The target was a FabA/FabZ beta-hydroxyacyl-(acyl-carrier-protein) dehydratase from Sporocytophaga: MLQEKNFYKVQAVEPVTEGSLKVRVELNEKHKIFEGHFPGNPVVPGVCMVQMIKEMLSSVLEKELTLVTGDNLKFMNIVNPEVNKFLDFDINYKQLEDSVIKVNNTIFFEDKVFFKFSGTFK

The starting binder was a nanobody, numbered sequentially along its chain: QVQLQESGGGLVQAGGSLRLSCAASGYTGVINKTGWYRQAPGKEREFVAAINIIGGINYADSVKGRFTISRDNAKNTVYLQMNSLKPEDTAVYYCAARELGSKRYGYWGQGTQVTVSS

In silico complex, binder last:
Amino acid sequence: MLQEKNFYKVQAVEPVTEGSLKVRVELNEKHKIFEGHFPGNPVVPGVCMVQMIKEMLSSVLEKELTLVTGDNLKFMNIVNPEVNKFLDFDINYKQLEDSVIKVNNTIFFEDKVFFKFSGTFK
Amino acid sequence: QVQLQESGGGLVQAGGSLRLSCAASGYTGVINKTGWYRQAPGKEREFVAAINIIGGINYADSVKGRFTISRDNAKNTVYLQMNSLKPEDTAVYYCAARELGSKRYGYWGQGTQVTVSS
């Protein structure tokens, strides 16, 4: 888990309404992933953003989730952890039949949107 | 950085009711789950009830139907309404909180005594 490897830490979690969460995280810009991605120019990989969504949702639902589909992924702005140290996750989810969970998420901070994801987990 | 304070314990006759409160203070925004545990003399601490941030609730089988856990987000307080109390409910009741992403309760209160007389 990226959280256990100190890639990020949760600063706050807040339910907004049923099926809607806001989570603020702090990235660790000194994490060794950024030594390789990319030297001198750290960038959060897209796969790490999806992994963070999974980890936070898994923790809140108290279920071990696996990504089933990535229906739509939009990369709006690059996340540089030295400049974009804090991220807000607006997570909307709906539990469907057969333990499937449909998710829509926006990652942003203040006025800047970095990433949009829609997909399913189980 | 999270402090938990229990209140509402005391002495009550069998069949009676008590309401426990667990007030959280400090950096409470990290809390994903708050629960109650109890420990009777000579026994291990056992789970009683818990509520998570999205409203999911779990009870130990021994208290189902008699105890109700609830949360007041505005007051950062979790309540345990205990009805139809039995002498075997006698214990020190502890409030505990778990951060998002943690598998263990990292914050514990000092406990409040509940004594149920027959």

All structures and outcomes here were computed rather than measured, so real binding may differ.

## Candidate 1: Leu100Val

Leu100Val in the binder's CDR3 was predicted to be on par with the starting design. Leucine had touched target Val10, Val13, Ser59 and Val60, with a backbone hydrogen bond to Gln3. The shorter valine kept only Val10 and Val13, while binder Ile53 picked up target Val60. A smaller hydrophobic residue apparently sufficed, but the starting design remained the current lead.

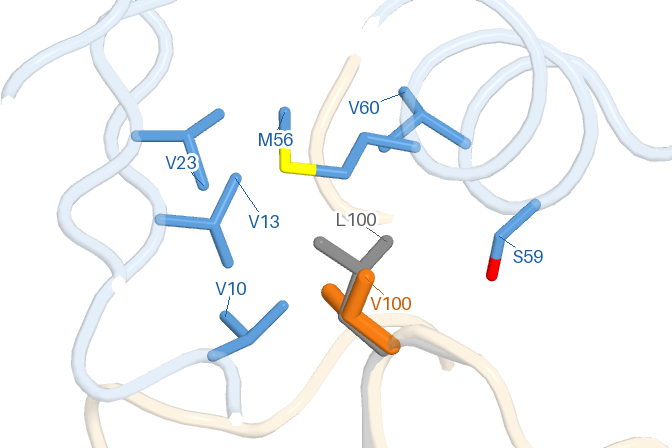
Leu100Val near target Val10, Val13, Ser59 and Val60, with the old side chain gray, the new one orange and the target residues blue. In every panel, a dashed line is a polar contact in that particular model; the description keeps to bonds found in a majority of the models.

## Candidate 2: Gly101Leu

Next came Gly101Leu in CDR3, which helped predicted binding. Glycine had offered only a backbone hydrogen bond to target Ser59. Leucine kept it and settled against Met1, Gln3, Tyr8 and the helix residues Glu55 and Met56, probably burying surface that glycine had left open. This became the current lead.

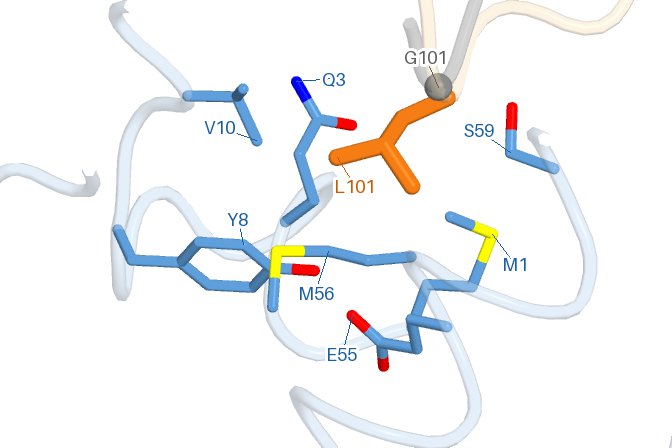
Gly101Leu among target Met1, Gln3, Tyr8, Glu55 and Met56.

## Candidate 3: Leu101Ile

Given Leu101Ile, the candidate was expected to equal the current lead in binding. Isoleucine retained target Gln3, Glu55, Met56 and the bond to Ser59, but no longer reached Met1 or Tyr8. The site seemed to accept either shape of aliphatic side chain, and leucine stayed.

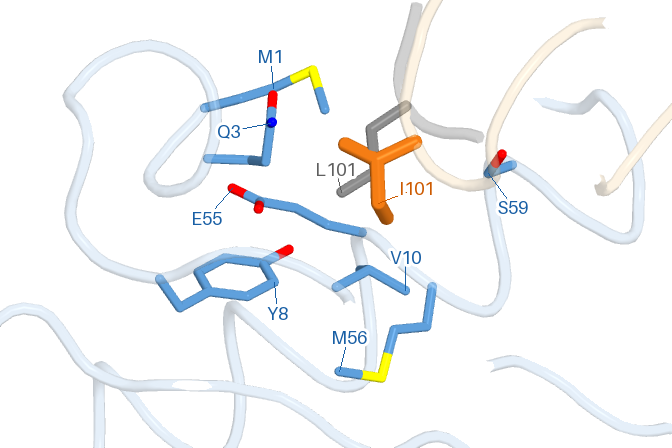
Leu101Ile beside target Gln3, Tyr8, Glu55 and Met56.

## Candidate 4: Leu100Phe/Leu101Ala

Leu100Phe/Leu101Ala marked a large predicted regression from the current lead. Phenylalanine reached further than leucine, adding target Val13, Val23 and Met56, while alanine gave up Met1, Tyr8 and Met56. The extra contacts at 100 may have failed to offset the space left at 101, or the ring itself may have fitted poorly. Neither was kept.

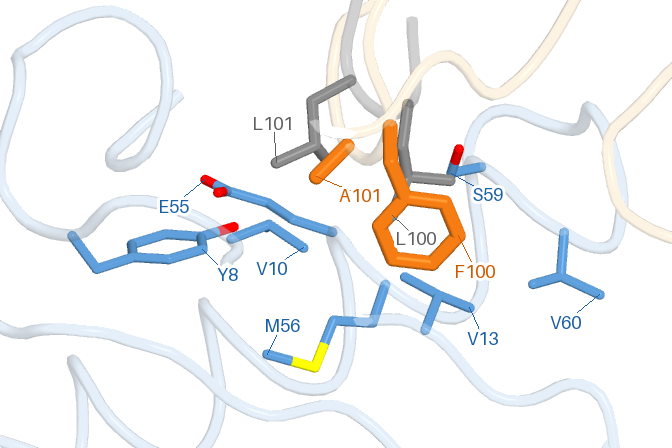
Leu100Phe/Leu101Ala with target Tyr8, Val10, Val13 and Met56.

## Candidate 5: Lys33Tyr/Leu100Gln

The binder carrying Lys33Tyr/Leu100Gln was predicted to underperform the current lead by far, and was dropped. Lys33 in CDR1 had formed a salt bridge with target Glu62, and Leu100 had rested on target Val10, Ser59 and Val60. The candidate could not be placed reliably, so its contacts were unknown. Losing the charge and bringing a polar amide to a hydrophobic patch could both have contributed.

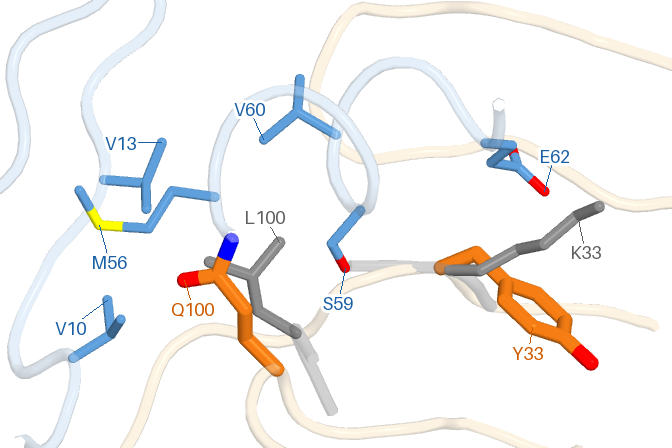
Lys33Tyr/Leu100Gln laid onto the earlier design's pose, near target Val10, Val60 and Glu62.

## Candidate 6: Asn52Glu/Leu100Val

Asn52Glu/Leu100Val gave what was computed to be a far poorer binder, with no dependable placement on the target. Asn52 in CDR2 had hydrogen-bonded to target Glu62, so glutamate would have brought like charges together. Because valine at 100 had been tolerated in the starting design, that repulsion was the likelier cause. The current lead stood.

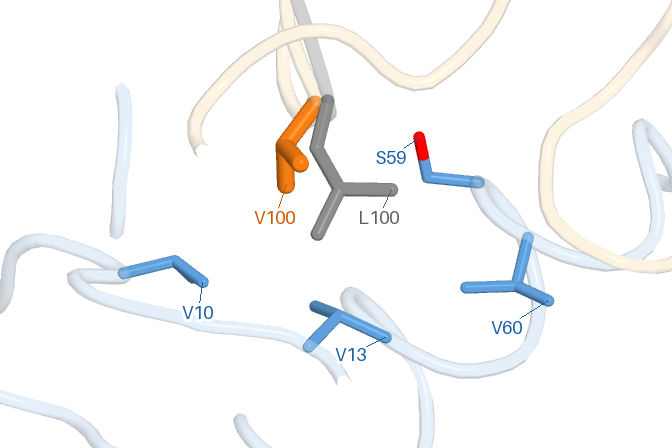
Leu100Val laid onto the earlier design's pose, beside target Val10, Val13, Ser59 and Val60.

## Candidate 7: Ile53His/Arg98Lys

The next pair, Ile53His/Arg98Lys, badly hurt predicted binding and was discarded. In CDR2, histidine kept isoleucine's contacts with target Val13 and Val60 but lost Pro15. In CDR3, Arg98 had formed a salt bridge with target Glu62, whereas lysine found no lasting partner. Arginine's reach and broad guanidinium group may have mattered beyond its charge, although the more polar histidine could have shared the blame.

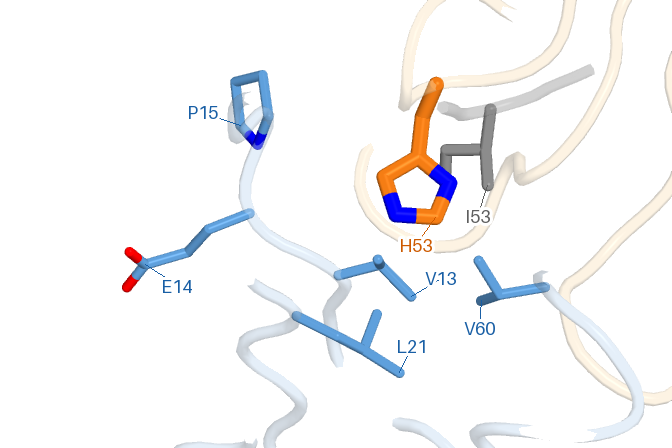
Ile53His beside target Val13, Pro15 and Val60.

## Candidate 8: Lys33Ile/Ile54Leu

Given Lys33Ile/Ile54Leu, the candidate was expected to fall short of the current lead. Ile33 still touched target Glu62 but could not form lysine's salt bridge. Leu54 in CDR2 kept target Val60 and added Pro15, while its binder neighbour Ile53 lost Val60. The missing charge pair was a plausible cause, though not an isolated one. Both substitutions were left behind.

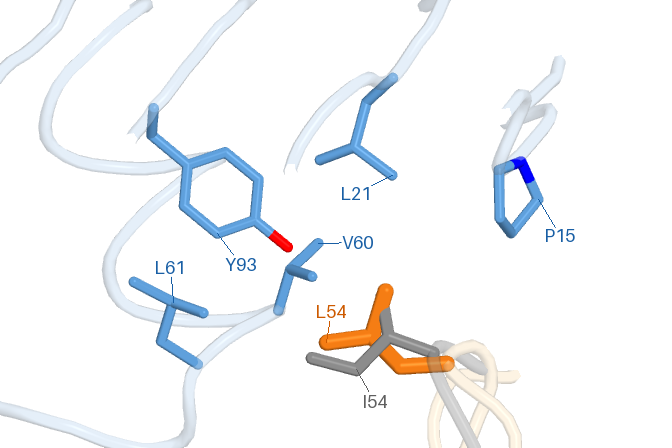
Ile54Leu near target Pro15, Val60 and Leu61.

## Candidate 9: Lys33Arg

Lys33Arg brought essentially no predicted change from the current lead. Arginine lost lysine's packing against target Glu62 but preserved the salt bridge, suggesting that positive charge mattered more here than shape. Lysine was retained.

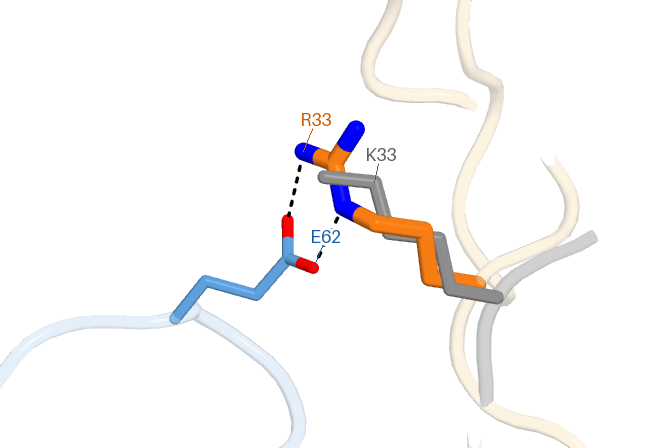
Lys33Arg beside target Glu62.

## Candidate 10: Leu100Val/Ser102Glu

The binder carrying Leu100Val/Ser102Glu outperformed the current lead in predicted binding and replaced it. Valine kept target Val10 and traded Ser59 and Val60 for Val13. Nearby in CDR3, Ser102 had lacked a stable contact, and glutamate only grazed target Gln3. In CDR1, Gly29 gained a backbone hydrogen bond with target Val13, and Tyr27 and Val30 came against target Gln11, with Val30 leaving Ala12 and Val13.

Valine alone had been neutral, but before Leu101 was present, so neither substitution could take sole credit. Their own contacts did not explain the gain.

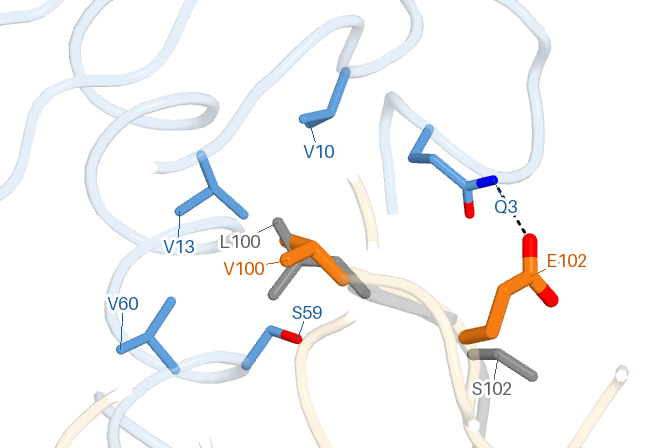
Leu100Val/Ser102Glu with target Gln3, Val10 and Val13.

## Candidate 11: Val100Asp

Val100Asp made a far poorer binder by prediction, leaving no trustworthy bound arrangement, and was rejected. Valine had lain against Val10 and Val13 of a target strand. Burying a carboxylate there would probably have stripped away its water without offering a polar partner in return.

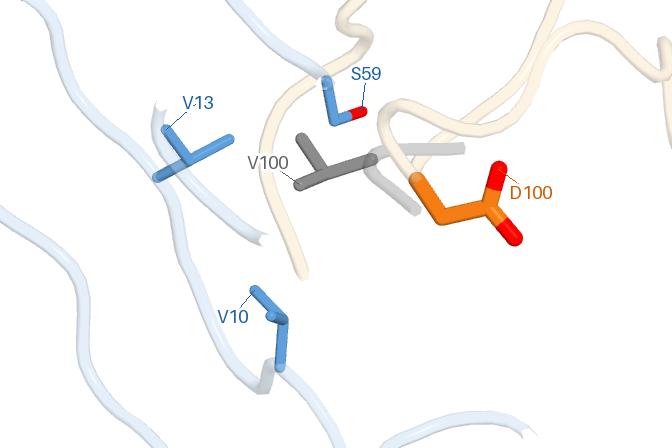
Val100Asp laid onto the earlier design's pose, near target Val10, Val13 and Ser59.

## Candidate 12: Val30Ser/Val100His

Then came Val30Ser/Val100His, which greatly harmed predicted binding. Binder Val30 had touched target Gln11, and binder Val100 had covered target Val10 and Val13. The new complex was too uncertain to read. Both substitutions made nonpolar side chains polar, and either might have disrupted packing along the strand. Neither went forward.

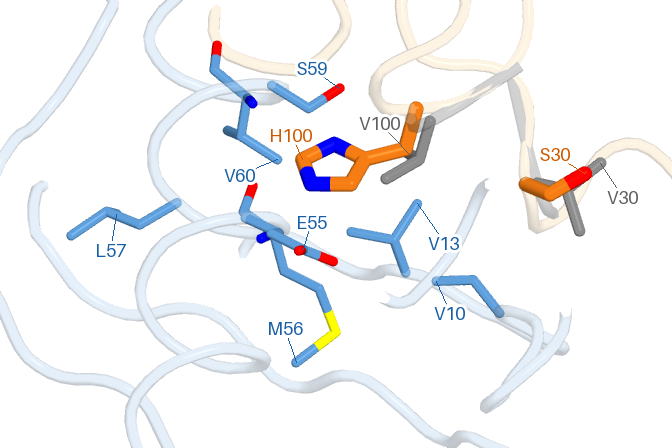
Val30Ser/Val100His laid onto the earlier design's pose, with target Val10, Val13, Met56 and Val60.

## Candidate 13: Leu101Asn

Given Leu101Asn, the candidate was expected to fall far short of the current lead. Asparagine hydrogen-bonded to target Tyr8, touched Met1 and Gln3, and kept the backbone bond to Ser59, but lost leucine's packing against Val10, Glu55 and Met56. Binder Tyr27 and Gly29 also lost their hydrogen bonds to the target strand. A new polar bond apparently could not replace hydrophobic burial, so leucine stayed.

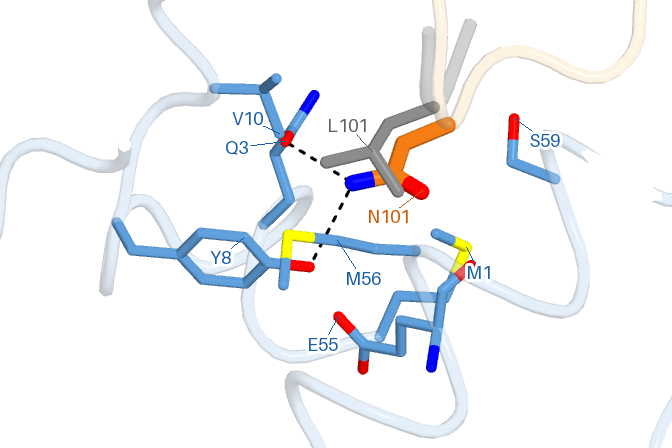
Leu101Asn among target Gln3, Tyr8, Val10, Glu55 and Met56.

## Candidate 14: Lys33Tyr

Lys33Tyr alone was a predicted regression and was not adopted. Tyrosine lay against target Glu62 without lysine's salt bridge. Binder Asn52 switched its hydrogen bond from Glu62 to the target's Val60 backbone, and binder Ile54 lost target Leu61. As with isoleucine at 33, merely touching the glutamate seemed insufficient.

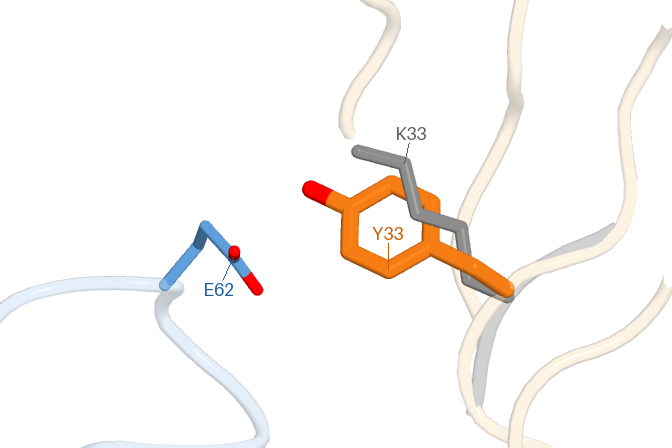
Lys33Tyr beside target Glu62.

## Candidate 15: Val30Thr

The binder carrying Val30Thr outperformed the current lead in modelled binding and took its place. Threonine kept valine's contact with target Gln11 and added Val10, while binder Tyr27 stopped packing against Gln11. Threonine has valine's branched shape with a hydroxyl replacing a methyl, which may have suited this partly polar stretch of strand, although no new hydrogen bond appeared.

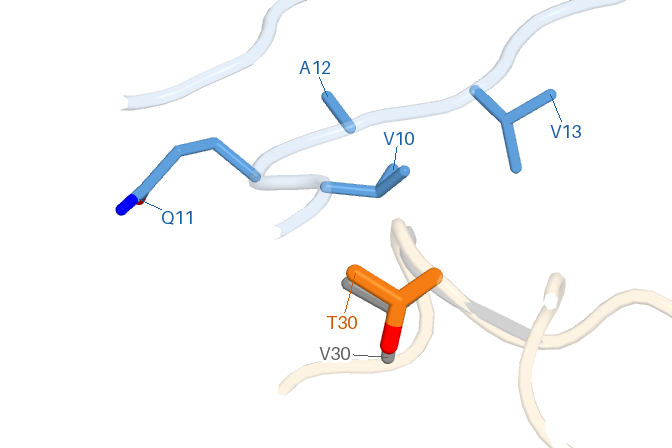
Val30Thr along target Val10, Gln11, Ala12 and Val13.

## Candidate 16: Ile53Leu

Ile53Leu in the binder was computed to be on par with the current lead. Both isomers touched target Val13, Pro15 and Val60, so this hydrophobic patch seemed indifferent to where the side chain branched. Isoleucine remained.

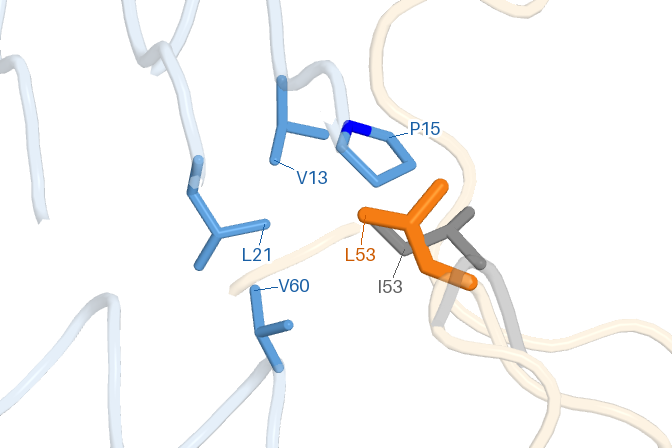
Ile53Leu near target Val13, Pro15 and Val60.

## Candidate 17: Asn32Leu/Asn58Asp

The pair Asn32Leu/Asn58Asp left predicted binding about unchanged and was not kept. In CDR1, Leu32 exchanged a hydrogen bond to the target's Ser59 backbone for packing against Ser59 and Val60. In CDR2, Asn58 had only brushed target Glu62, and aspartate put a like charge near it. The effects may have cancelled, or each may have been small.

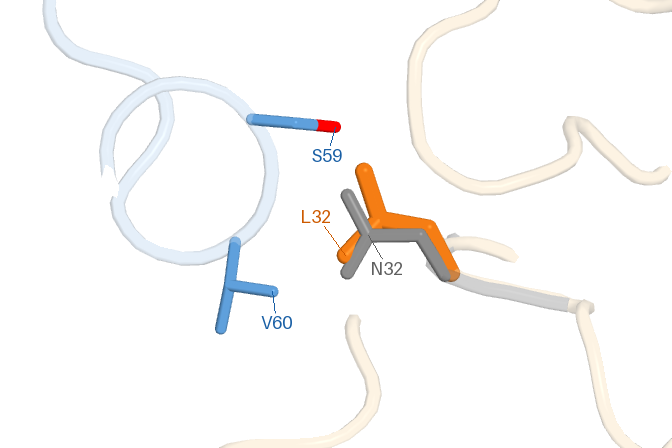
Asn32Leu beside target Ser59 and Val60.

## What the predictions favored

The best design was candidate 15, carrying Val30Thr/Leu100Val/Gly101Leu/Ser102Glu. It was predicted to bind far better than the starting nanobody, with a confidently modelled interface.

Its sequence was: QVQLQESGGGLVQAGGSLRLSCAASGYTGTINKTGWYRQAPGKEREFVAAINIIGGINYADSVKGRFTISRDNAKNTVYLQMNSLKPEDTAVYYCAAREVLEKRYGYWGQGTQVTVSS

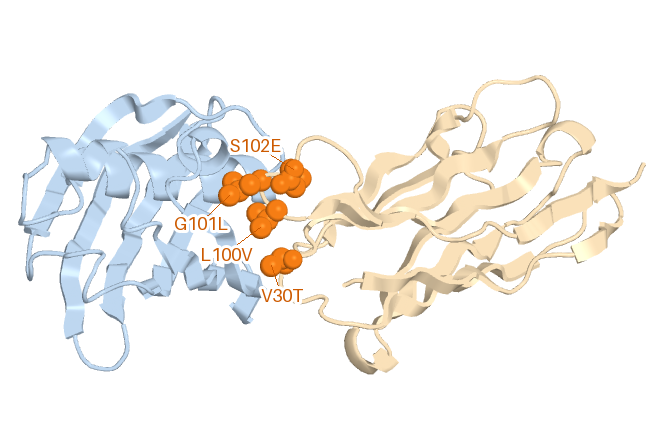
The whole final complex, with the target pale blue, the binder pale orange and the side chains that differ from the start as orange spheres.

The predictions favored aliphatic side chains in CDR3: leucine or isoleucine at 101 against the target helix at Glu55 and Met56, and valine or leucine at 100 over target Val10. In CDR2, Ile53 and Ile54 extended this hydrophobic surface across target Val13, Pro15, Val60 and Leu61, with leucine equally acceptable at 53.

They also favored polar partners around target Glu62, supplied by binder Arg98, Asn52 and either lysine or arginine at 33. Along the target strand, binder Tyr27 and Gly29 hydrogen-bonded to the backbone, and threonine was preferred to valine at 30. Binder Glu102 belonged to a successful pair, but its role remained unclear.

The predictions disfavored aspartate at 100, glycine or asparagine at 101, and loss of the positive charge at 33. Glutamate at 52, histidine at 53, lysine at 98, serine at 30, alanine at 101 and phenylalanine, glutamine or histidine at 100 also looked best avoided, though each had been tried only in a pair.